# A nanobody against a DUF6922 protein, swap by swap

A histidine on a helix of the target, a DUF6922 domain-containing protein from unclassified Spirochaetota, offers this nanobody both a ring to pack against and a hydrogen-bonding partner. Every structure here, and every gain, loss or tie, is a computational estimate rather than a measurement.

Target sequence: MLYNFSMDSWINNLSPELFWDVLQSEINPEKHERWLVERVLQRGRWEDWLLVRANYGKNRLRNLSPQLKLDPKAENFLKIYCGT

Starting nanobody: QVQLVESGGGLVQAGGSLRLSCAASERTYSYADMGWFRQAPGKEREFVAAIDRSGGTTDYADSVKGRFTISRDNNKNTISLQMNSLKPEDTAVYYCAAAVVDSDSRDEDGYDHWGQGTQVTVSS

A model of the two together, with the target as the first chain:
């Protein structure tokens, strides 16, 4: 039996407004992590960030940070969070 | 489950033309960036063309620019690849692919769904 992690995923608890141009049900937090973190940091609410923080964790977000294409506000926020 | 179905492949003489089509569900067609890749025997799969979900942005590999045209058909929920001035080096299995999120259209790792492919053979 193939189990699709996105069916039980925390992705479903994110603000639906974040997914105006994509199918939320198709988002895979492992494959689309860069896109998802960028979207939440730039367009998300505080509650969306809390979900990203809880599910990825500081270490993973710090390692991901150099690969992200963020506006200056989001970039600075993430640098402060990651201690860089 | 998302399914992409390619059609239109076949045998054609050099200098000829073929039109490939890729059928997708309405949801995939509406919310995915689409691309064409090809793989010749013994070679790695390579990028051919891409079109974004709005239809406003296209990209082409240098080897096919000016000869191939990617387009969307909103009535049929298909994308097409018009291939003109075909050369023997265009011989390959052509794959349609769909990307759920914005990514580098040339990077096959950014595509989430793939068709089974259609054979194009260009005889000299």
């Amino acid at each position: 039996m193939l189990y699709n992690f996105s069916m039980d995923s925390w992705i479903n608890n994110l603000s639906p407004e974040l997914f105006w141009d994509v199918l939320q049900s198709e988002i895979n937090p492992e494959k689309h992590e860069r896109w998802l973190v960028e979207r939440v940091l730039q367009r998300g609410r505080w509650e969306d960030w809390l979900l990203v923080r809880a599910n990825y964790g500081k270490n993973r977000l710090r390692n991901l940070s150099p690969q992200l294409k963020l506006d200056p506000k989001a970039e600075n926020f993430l640098k402060i969070y990651c201690g860089t | 489950q998302v399914q992409l179905v390619e059609s239109g492949g076949g045998l054609v003489q050099a200098g000829g033309s073929l039109r490939l089509s890729c059928a997708a569900s309405e949801r995939t067609y509406s919310y995915a960036d689409m691309g064409w890749f090809r793989q010749a025997p013994g070679k790695e799969r390579e990028f051919v063309a891409a079109i974004d979900r709005s239809g406003g942005t296209t990209d082409y590999a240098d080897s096919v620019k000016g000869r191939f045209t990617i387009s969307r058909d909103n009535n049929k929920n298909t994308i097409s690849l018009q291939m003109n001035s075909l050369k023997p080096e265009d011989t390959a299995v052509y794959y349609c692919a769909a990307a759920v999120v914005d990514s580098d259209s040339r990077d096959e790792d950014g595509y989430d769904h793939w068709g089974q492919g259609t054979q194009v053979t260009v005889s000299s």

Numbering is sequential along each chain, with no antibody scheme applied. The histidine is H32, and the target surrounds it with helical residues E26, K31 and W35 and a loop spanning F19 to L23.

In the starting binder's CDR3, V100 rests against target E26 and H32, and V101 against H32 and W35. Binder Y111 and D112 engage K31, D112 also reaches H32, and H113 hydrogen-bonds to target E26. The target's loop is met by R27 and Y31 of CDR1 and R53 of CDR2.

## Y111T and D112Y

This CDR3 variant is predicted to destabilize the complex greatly relative to the start. Originally, the backbone of Y111 hydrogen-bonds to target K31, while D112 forms a salt bridge with K31 and a hydrogen bond with H32. The variant has no reliable pose. Losing the negative charge beside the lysine is a plausible cause, but either swap could be responsible.

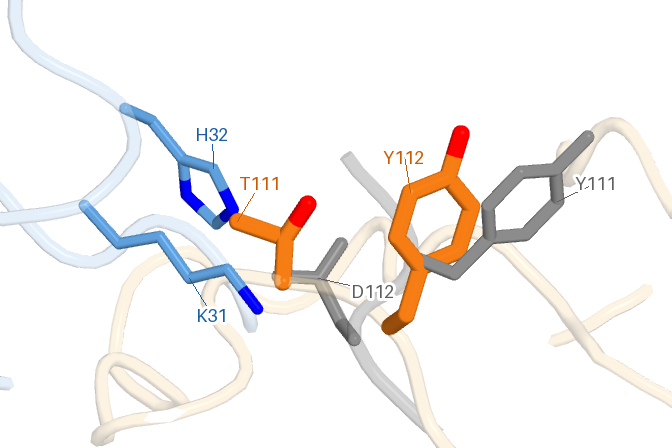
D112Y and Y111T laid onto the earlier pose, with old side chains gray, new ones orange, and target K31 and H32 blue. Throughout, dashed lines are the polar contacts of just the one model drawn; the discussion ignores those that don't recur across predictions.

## S30K and D102E

Computed binding goes up with this pair. Position 30, in CDR1, has no steady contact as serine or lysine. In CDR3, D102 sits close to target D21, acid beside acid, whereas E102 loses that pairing and grazes target W35. Relief of repulsion is a reasonable inference, though the lysine may contribute. Both swaps are carried forward.

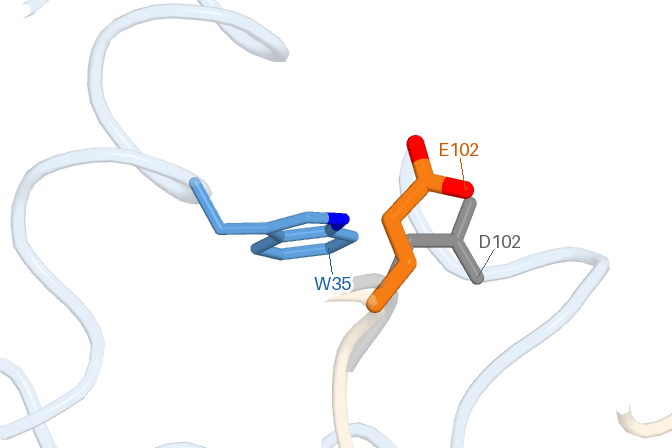
D102E beside target W35.

## R27N and D112G

By the model, this variant is much less likely to bind than the best design so far. R27 had leaned on target L23, and D112 had held K31 and H32; now the binder cannot be placed with confidence. Glycine removes the carboxylate and loosens the backbone, while asparagine shortens the reach toward L23. Either could matter.

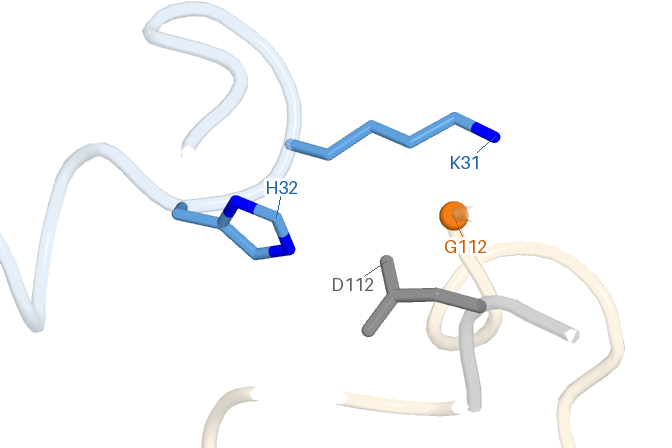
D112G with target K31 and H32.

## Y29F and Y111F

Computed binding is essentially unchanged, and the swaps are not kept. Position 29 in CDR1 makes no lasting contact either way, and F111 preserves the backbone hydrogen bond to target K31. Phenylalanine is tyrosine without its hydroxyl, so neither hydroxyl seems necessary.

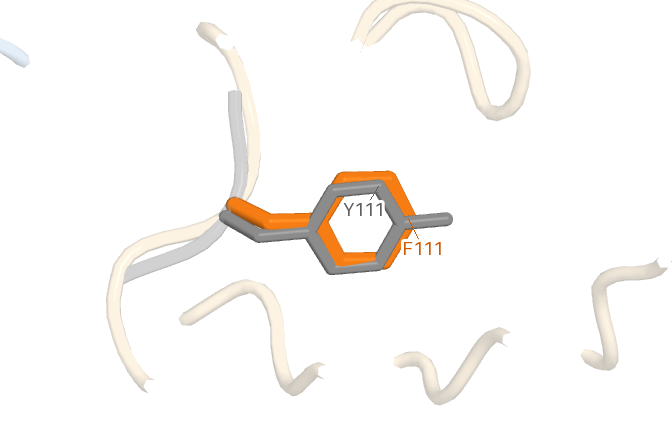
Y111F, with no target residue close enough to draw.

## D109T and Y111G

The pair underperforms badly in silico. In CDR3, D109 had only brushed target K31, and Y111 had bonded to it through the backbone. No dependable pose remains. Glycine can still make backbone hydrogen bonds, so any harm from that swap may reflect a floppier loop; removing an acid near the lysine could also cost something.

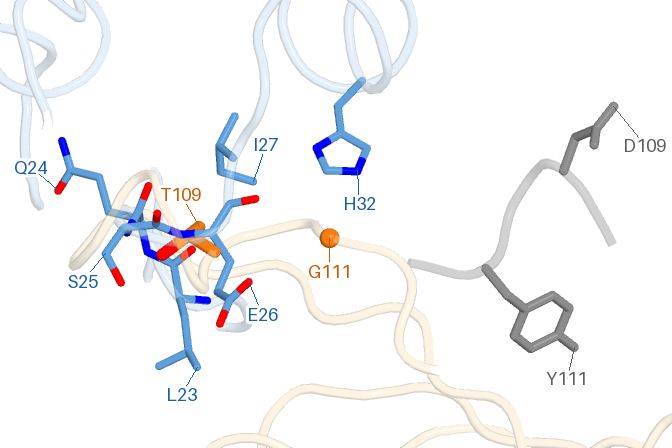
D109T and Y111G laid onto the earlier pose, with target L23 through I27 and H32.

## Y31T and Y111S

Computed binding falls sharply. Y31 had spread across target D21, V22 and L23, while Y111 supplied its backbone bond to K31. The variant's placement is too uncertain to read new contacts. Both swaps trade a broad ring for a small polar group, which may strip packing from CDR1, support from CDR3, or both.

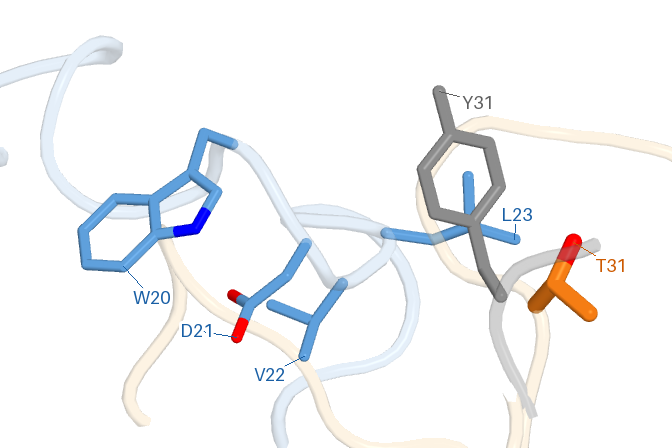
Y31T laid onto the earlier pose, beside target W20, D21, V22 and L23.

## Y31V and V101A

These swaps are predicted to destabilize the complex severely. Y31 had covered the target's loop and V101 had nestled against H32 and W35, but the model finds no convincing arrangement for their replacements. Both are hydrophobic and smaller, suggesting that greasiness without enough bulk is insufficient at one or both sites.

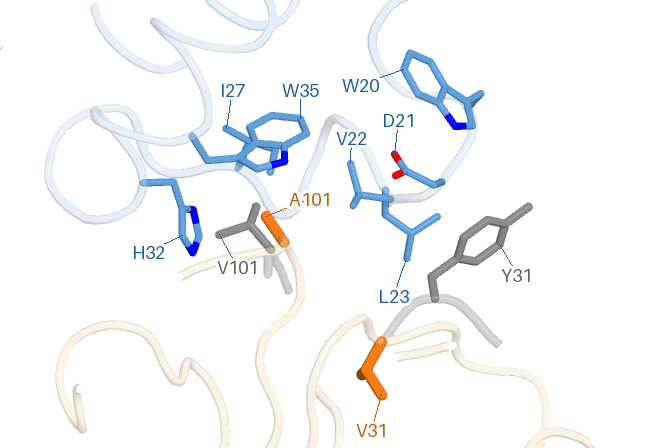
V101A and Y31V with target W20 through L23, I27, H32 and W35.

## D52S and E102S

This variant ties with the best design so far in silico and is set aside. Position 52 in CDR2 has no steady contact before or after, and S102 skims target W35 as E102 does. Glutamate therefore seems to offer nothing special, which fits the idea that the earlier benefit came from removing the aspartate.

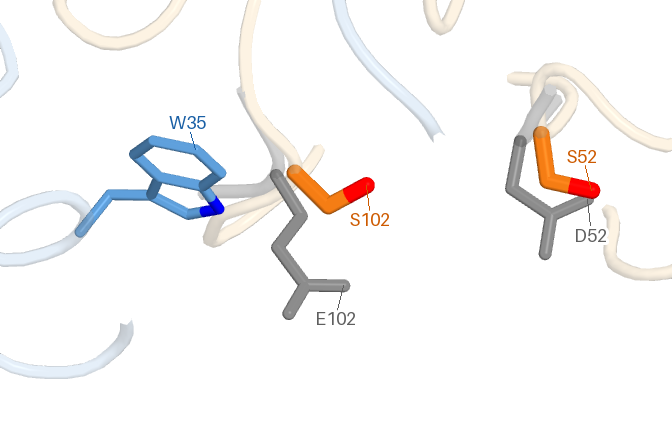
E102S and D52S, with target W35.

## Y31F and V101F

The model makes this variant far less likely to bind. It gives no trustworthy pose to compare with Y31 on the target's loop and V101 on H32 and W35. Phenylalanine may be too large for the valine's space, or the hydroxyl of Y31 may matter; the paired swaps cannot distinguish these.

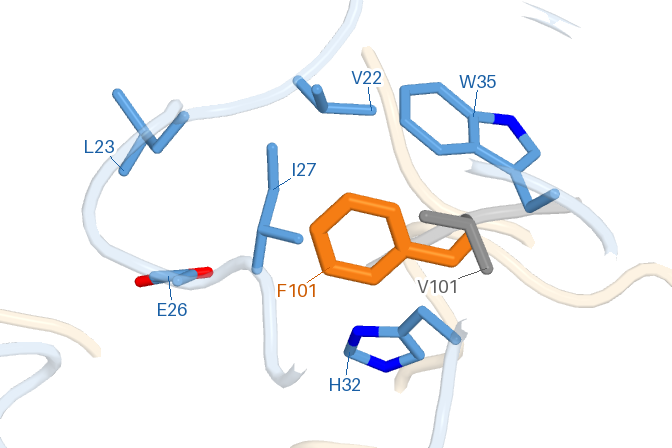
V101F among target V22, L23, E26, I27, H32 and W35.

## V101T and Y111M

Computed binding drops a long way. Yet T101 still lies against target H32 and W35, and M111 keeps the backbone bond to K31, so the contacts do not explain the loss. Threonine may pay for burying a hydroxyl where valine had a methyl, or methionine may support the loop less well than a ring.

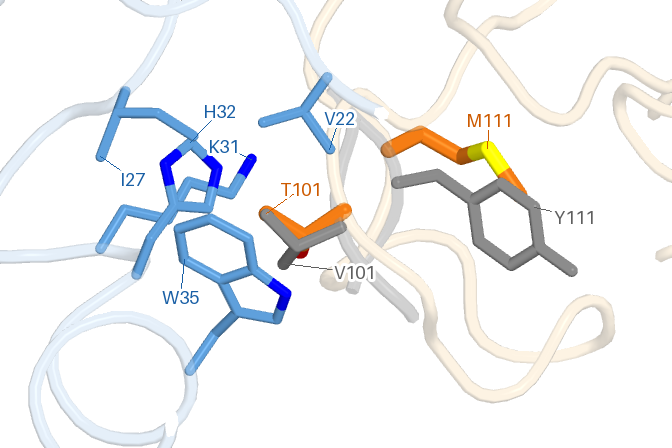
V101T and Y111M with target V22, I27, K31, H32 and W35.

## Y31G and V100T

This pair heavily underperforms the best design so far in silico. Y31 had lain along target D21 to L23, and V100 against target E26 and H32; afterward the binder has no well-defined position. Glycine deletes the ring and threonine makes a packing surface more polar, so both could weaken nonpolar contact.

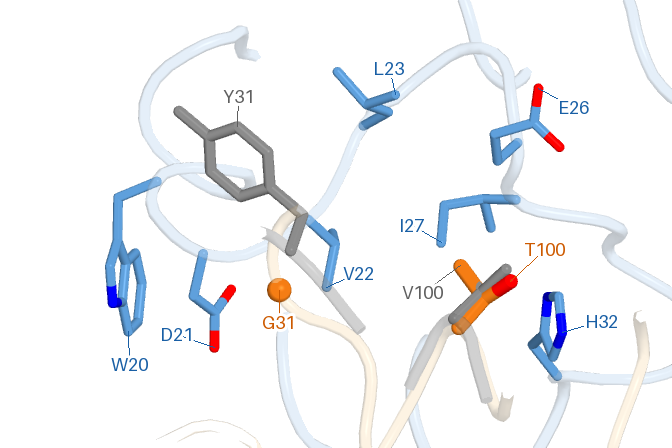
V100T and Y31G with target W20 through L23, E26, I27 and H32.

## Y29D and G110A

These swaps are predicted to stabilize the complex, and both are carried forward. Neither position had a steady contact, and now D29 just reaches target D21 while A110, in CDR3, just reaches K31.

The larger change is elsewhere in CDR1. Binder K30 gains a hydrogen bond to the backbone of target W20 and settles against L23, while R27 leaves L23 and Y31 leaves D21 and V22. The binder's E26 also approaches the target's E26, normally an unfavorable pairing. The benefit may come from a loop rearrangement that recruits K30, though neither swap can be credited alone.

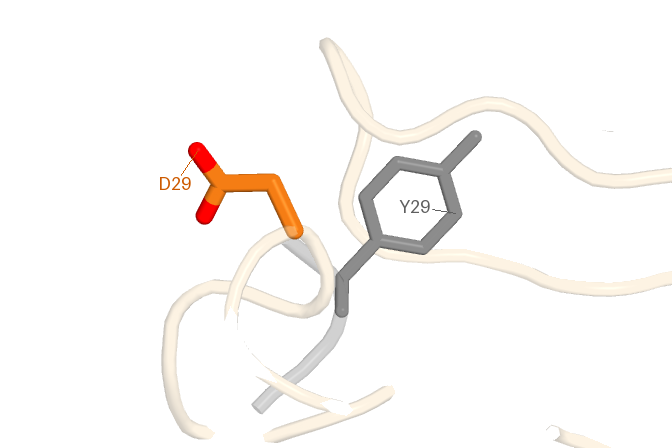
Y29D with the old binder laid onto the new pose and no target residue close enough to draw.

## Y31R and V101I

Computed binding goes down steeply. In the best design so far, Y31 rests on target L23 and E26 and hydrogen-bonds to that glutamate. R31 merely grazes target D21, and binder R53 loses its packing and salt bridge with D21. I101 retains the valine's contacts with H32 and W35, and the two E26 side chains are no longer close. The lost contacts point toward the arginine, although isoleucine's extra bulk is not cleared.

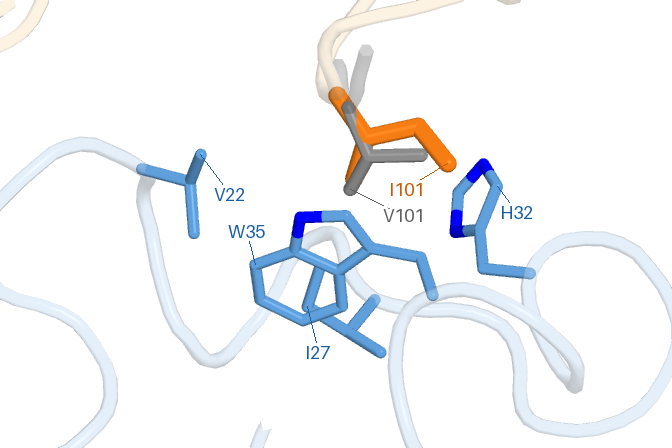
V101I with target V22, I27, H32 and W35.

## K30F and D112S

By the model, binding becomes much less likely. F30 keeps contact with target L23 but cannot donate the lysine's hydrogen bond to the W20 backbone. S112 only brushes target K31 and H32, losing the salt bridge and hydrogen bond, and the backbone bond from Y111 to K31 goes too. Polar anchoring appears weakened in both loops.

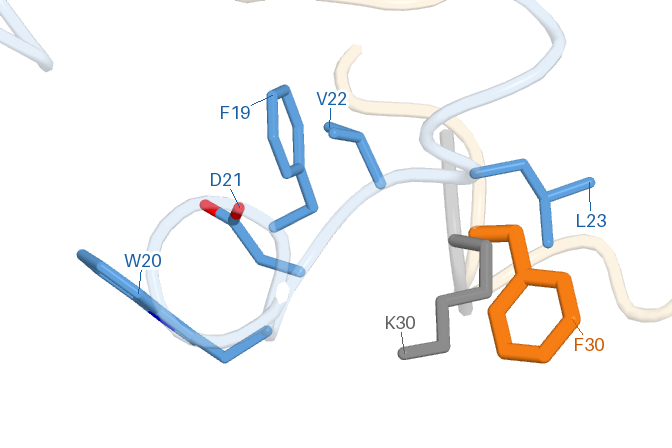
K30F beside target F19 through L23.

## A32P and G56S

This variant outperforms the best design so far in silico and replaces it. A32 in CDR1 had no steady contact, and P32 lightly touches target V22. Position 56 in CDR2 makes no lasting contact in either form. So small a contact explains little, but both swaps restrict backbone freedom and may help hold the loops in a suitable shape.

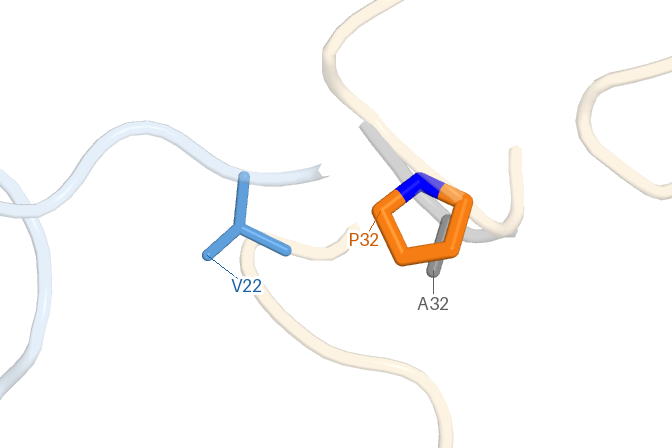
A32P beside target V22.

## Y31E and D112R

A large destabilization of the complex is predicted. Y31 had engaged target L23 and E26, and D112 had engaged K31 and H32; the variant cannot be positioned reliably. In the old arrangement, E31 would face a glutamate and R112 a lysine, so repulsion at either site is a natural explanation.

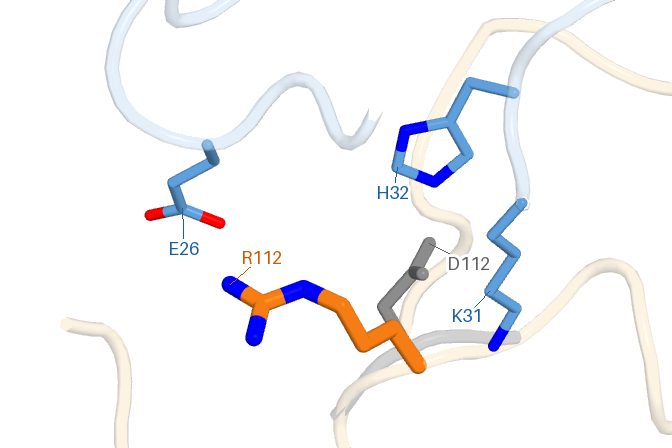
D112R laid onto the earlier pose, with target E26, K31 and H32.

## K30Q and D112S

The pair underperforms by a wide margin in silico. Q30 stays against target L23 but gives up the lysine's contact with V22 and its bond to the W20 backbone. S112 hydrogen-bonds to target H32 but loses the packing and salt bridge with K31. Keeping the histidine bond is evidently not enough here; charge or reach probably matters at one or both positions.

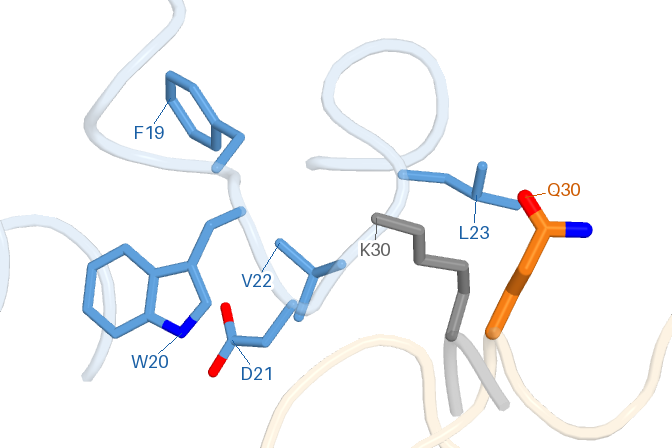
K30Q beside target F19 through L23.

## D109W and D112Y

Computed binding is far lower with these swaps. In the best design so far, D109 bonds to target K31 through its backbone, alongside the D112 salt bridge and its bond to H32. No credible pose emerges for the variant. Replacing both acids with large aromatics may remove attraction to the lysine and crowd its surroundings.

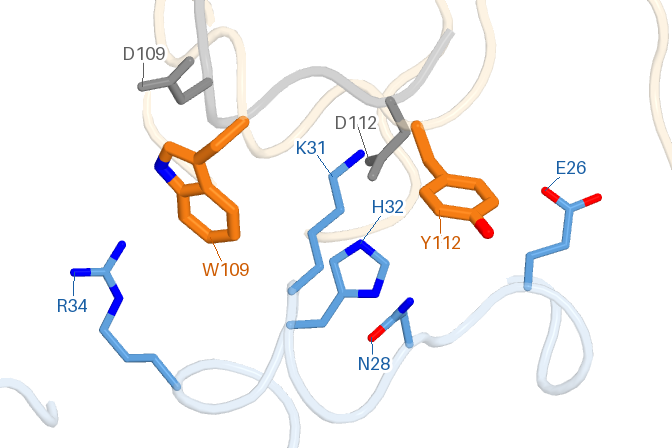
D112Y and D109W with target E26, N28, K31, H32 and R34.

## The resulting design

The overall best carries Y29D, S30K, A32P, G56S, D102E and G110A. It far outperforms the start in silico, and its interface is predicted with confidence.

Final sequence: QVQLVESGGGLVQAGGSLRLSCAASERTDKYPDMGWFRQAPGKEREFVAAIDRSGSTTDYADSVKGRFTISRDNNKNTISLQMNSLKPEDTAVYYCAAAVVESDSRDEDAYDHWGQGTQVTVSS

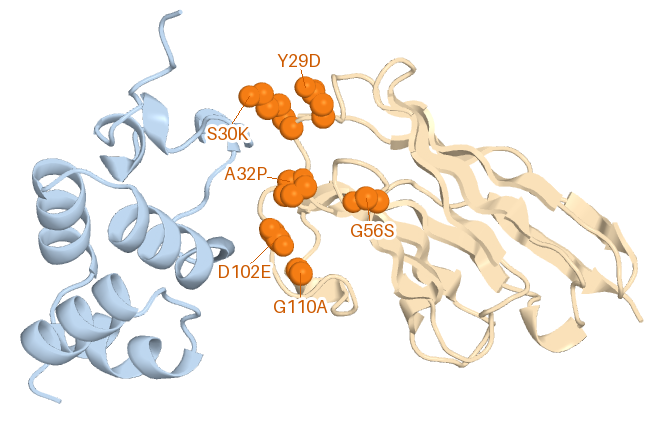
The whole final complex, with the target pale blue, the binder pale orange, and side chains that differ from the start as orange spheres.

## What this target wants

Around target K31 and H32, the predictions favor an aspartate at binder position 112, supported by backbone hydrogen bonds from 109 and 111. An aromatic ring at 111, tyrosine or phenylalanine, appears suitable. Compact, nonpolar valines at 100 and 101 cover target E26, H32 and W35.

Toward the target's loop, they favor tyrosine at binder position 31, combining packing with a hydrogen bond to target E26, and lysine at 30, reaching the W20 backbone. Binder R53 pairs with target D21 and H113 bonds to target E26, though neither is varied.

The predictions argue against replacing the binder's D112 or Y31, resizing V101 or making it polar, and removing the ring at 111. Every such variant fares far worse, although paired swaps leave individual blame uncertain. An aspartate at 102, near target D21, also seems worth avoiding. The computed gains come from the interface's margins, where swaps may ease repulsion or shape the loops while leaving the central side chains in place.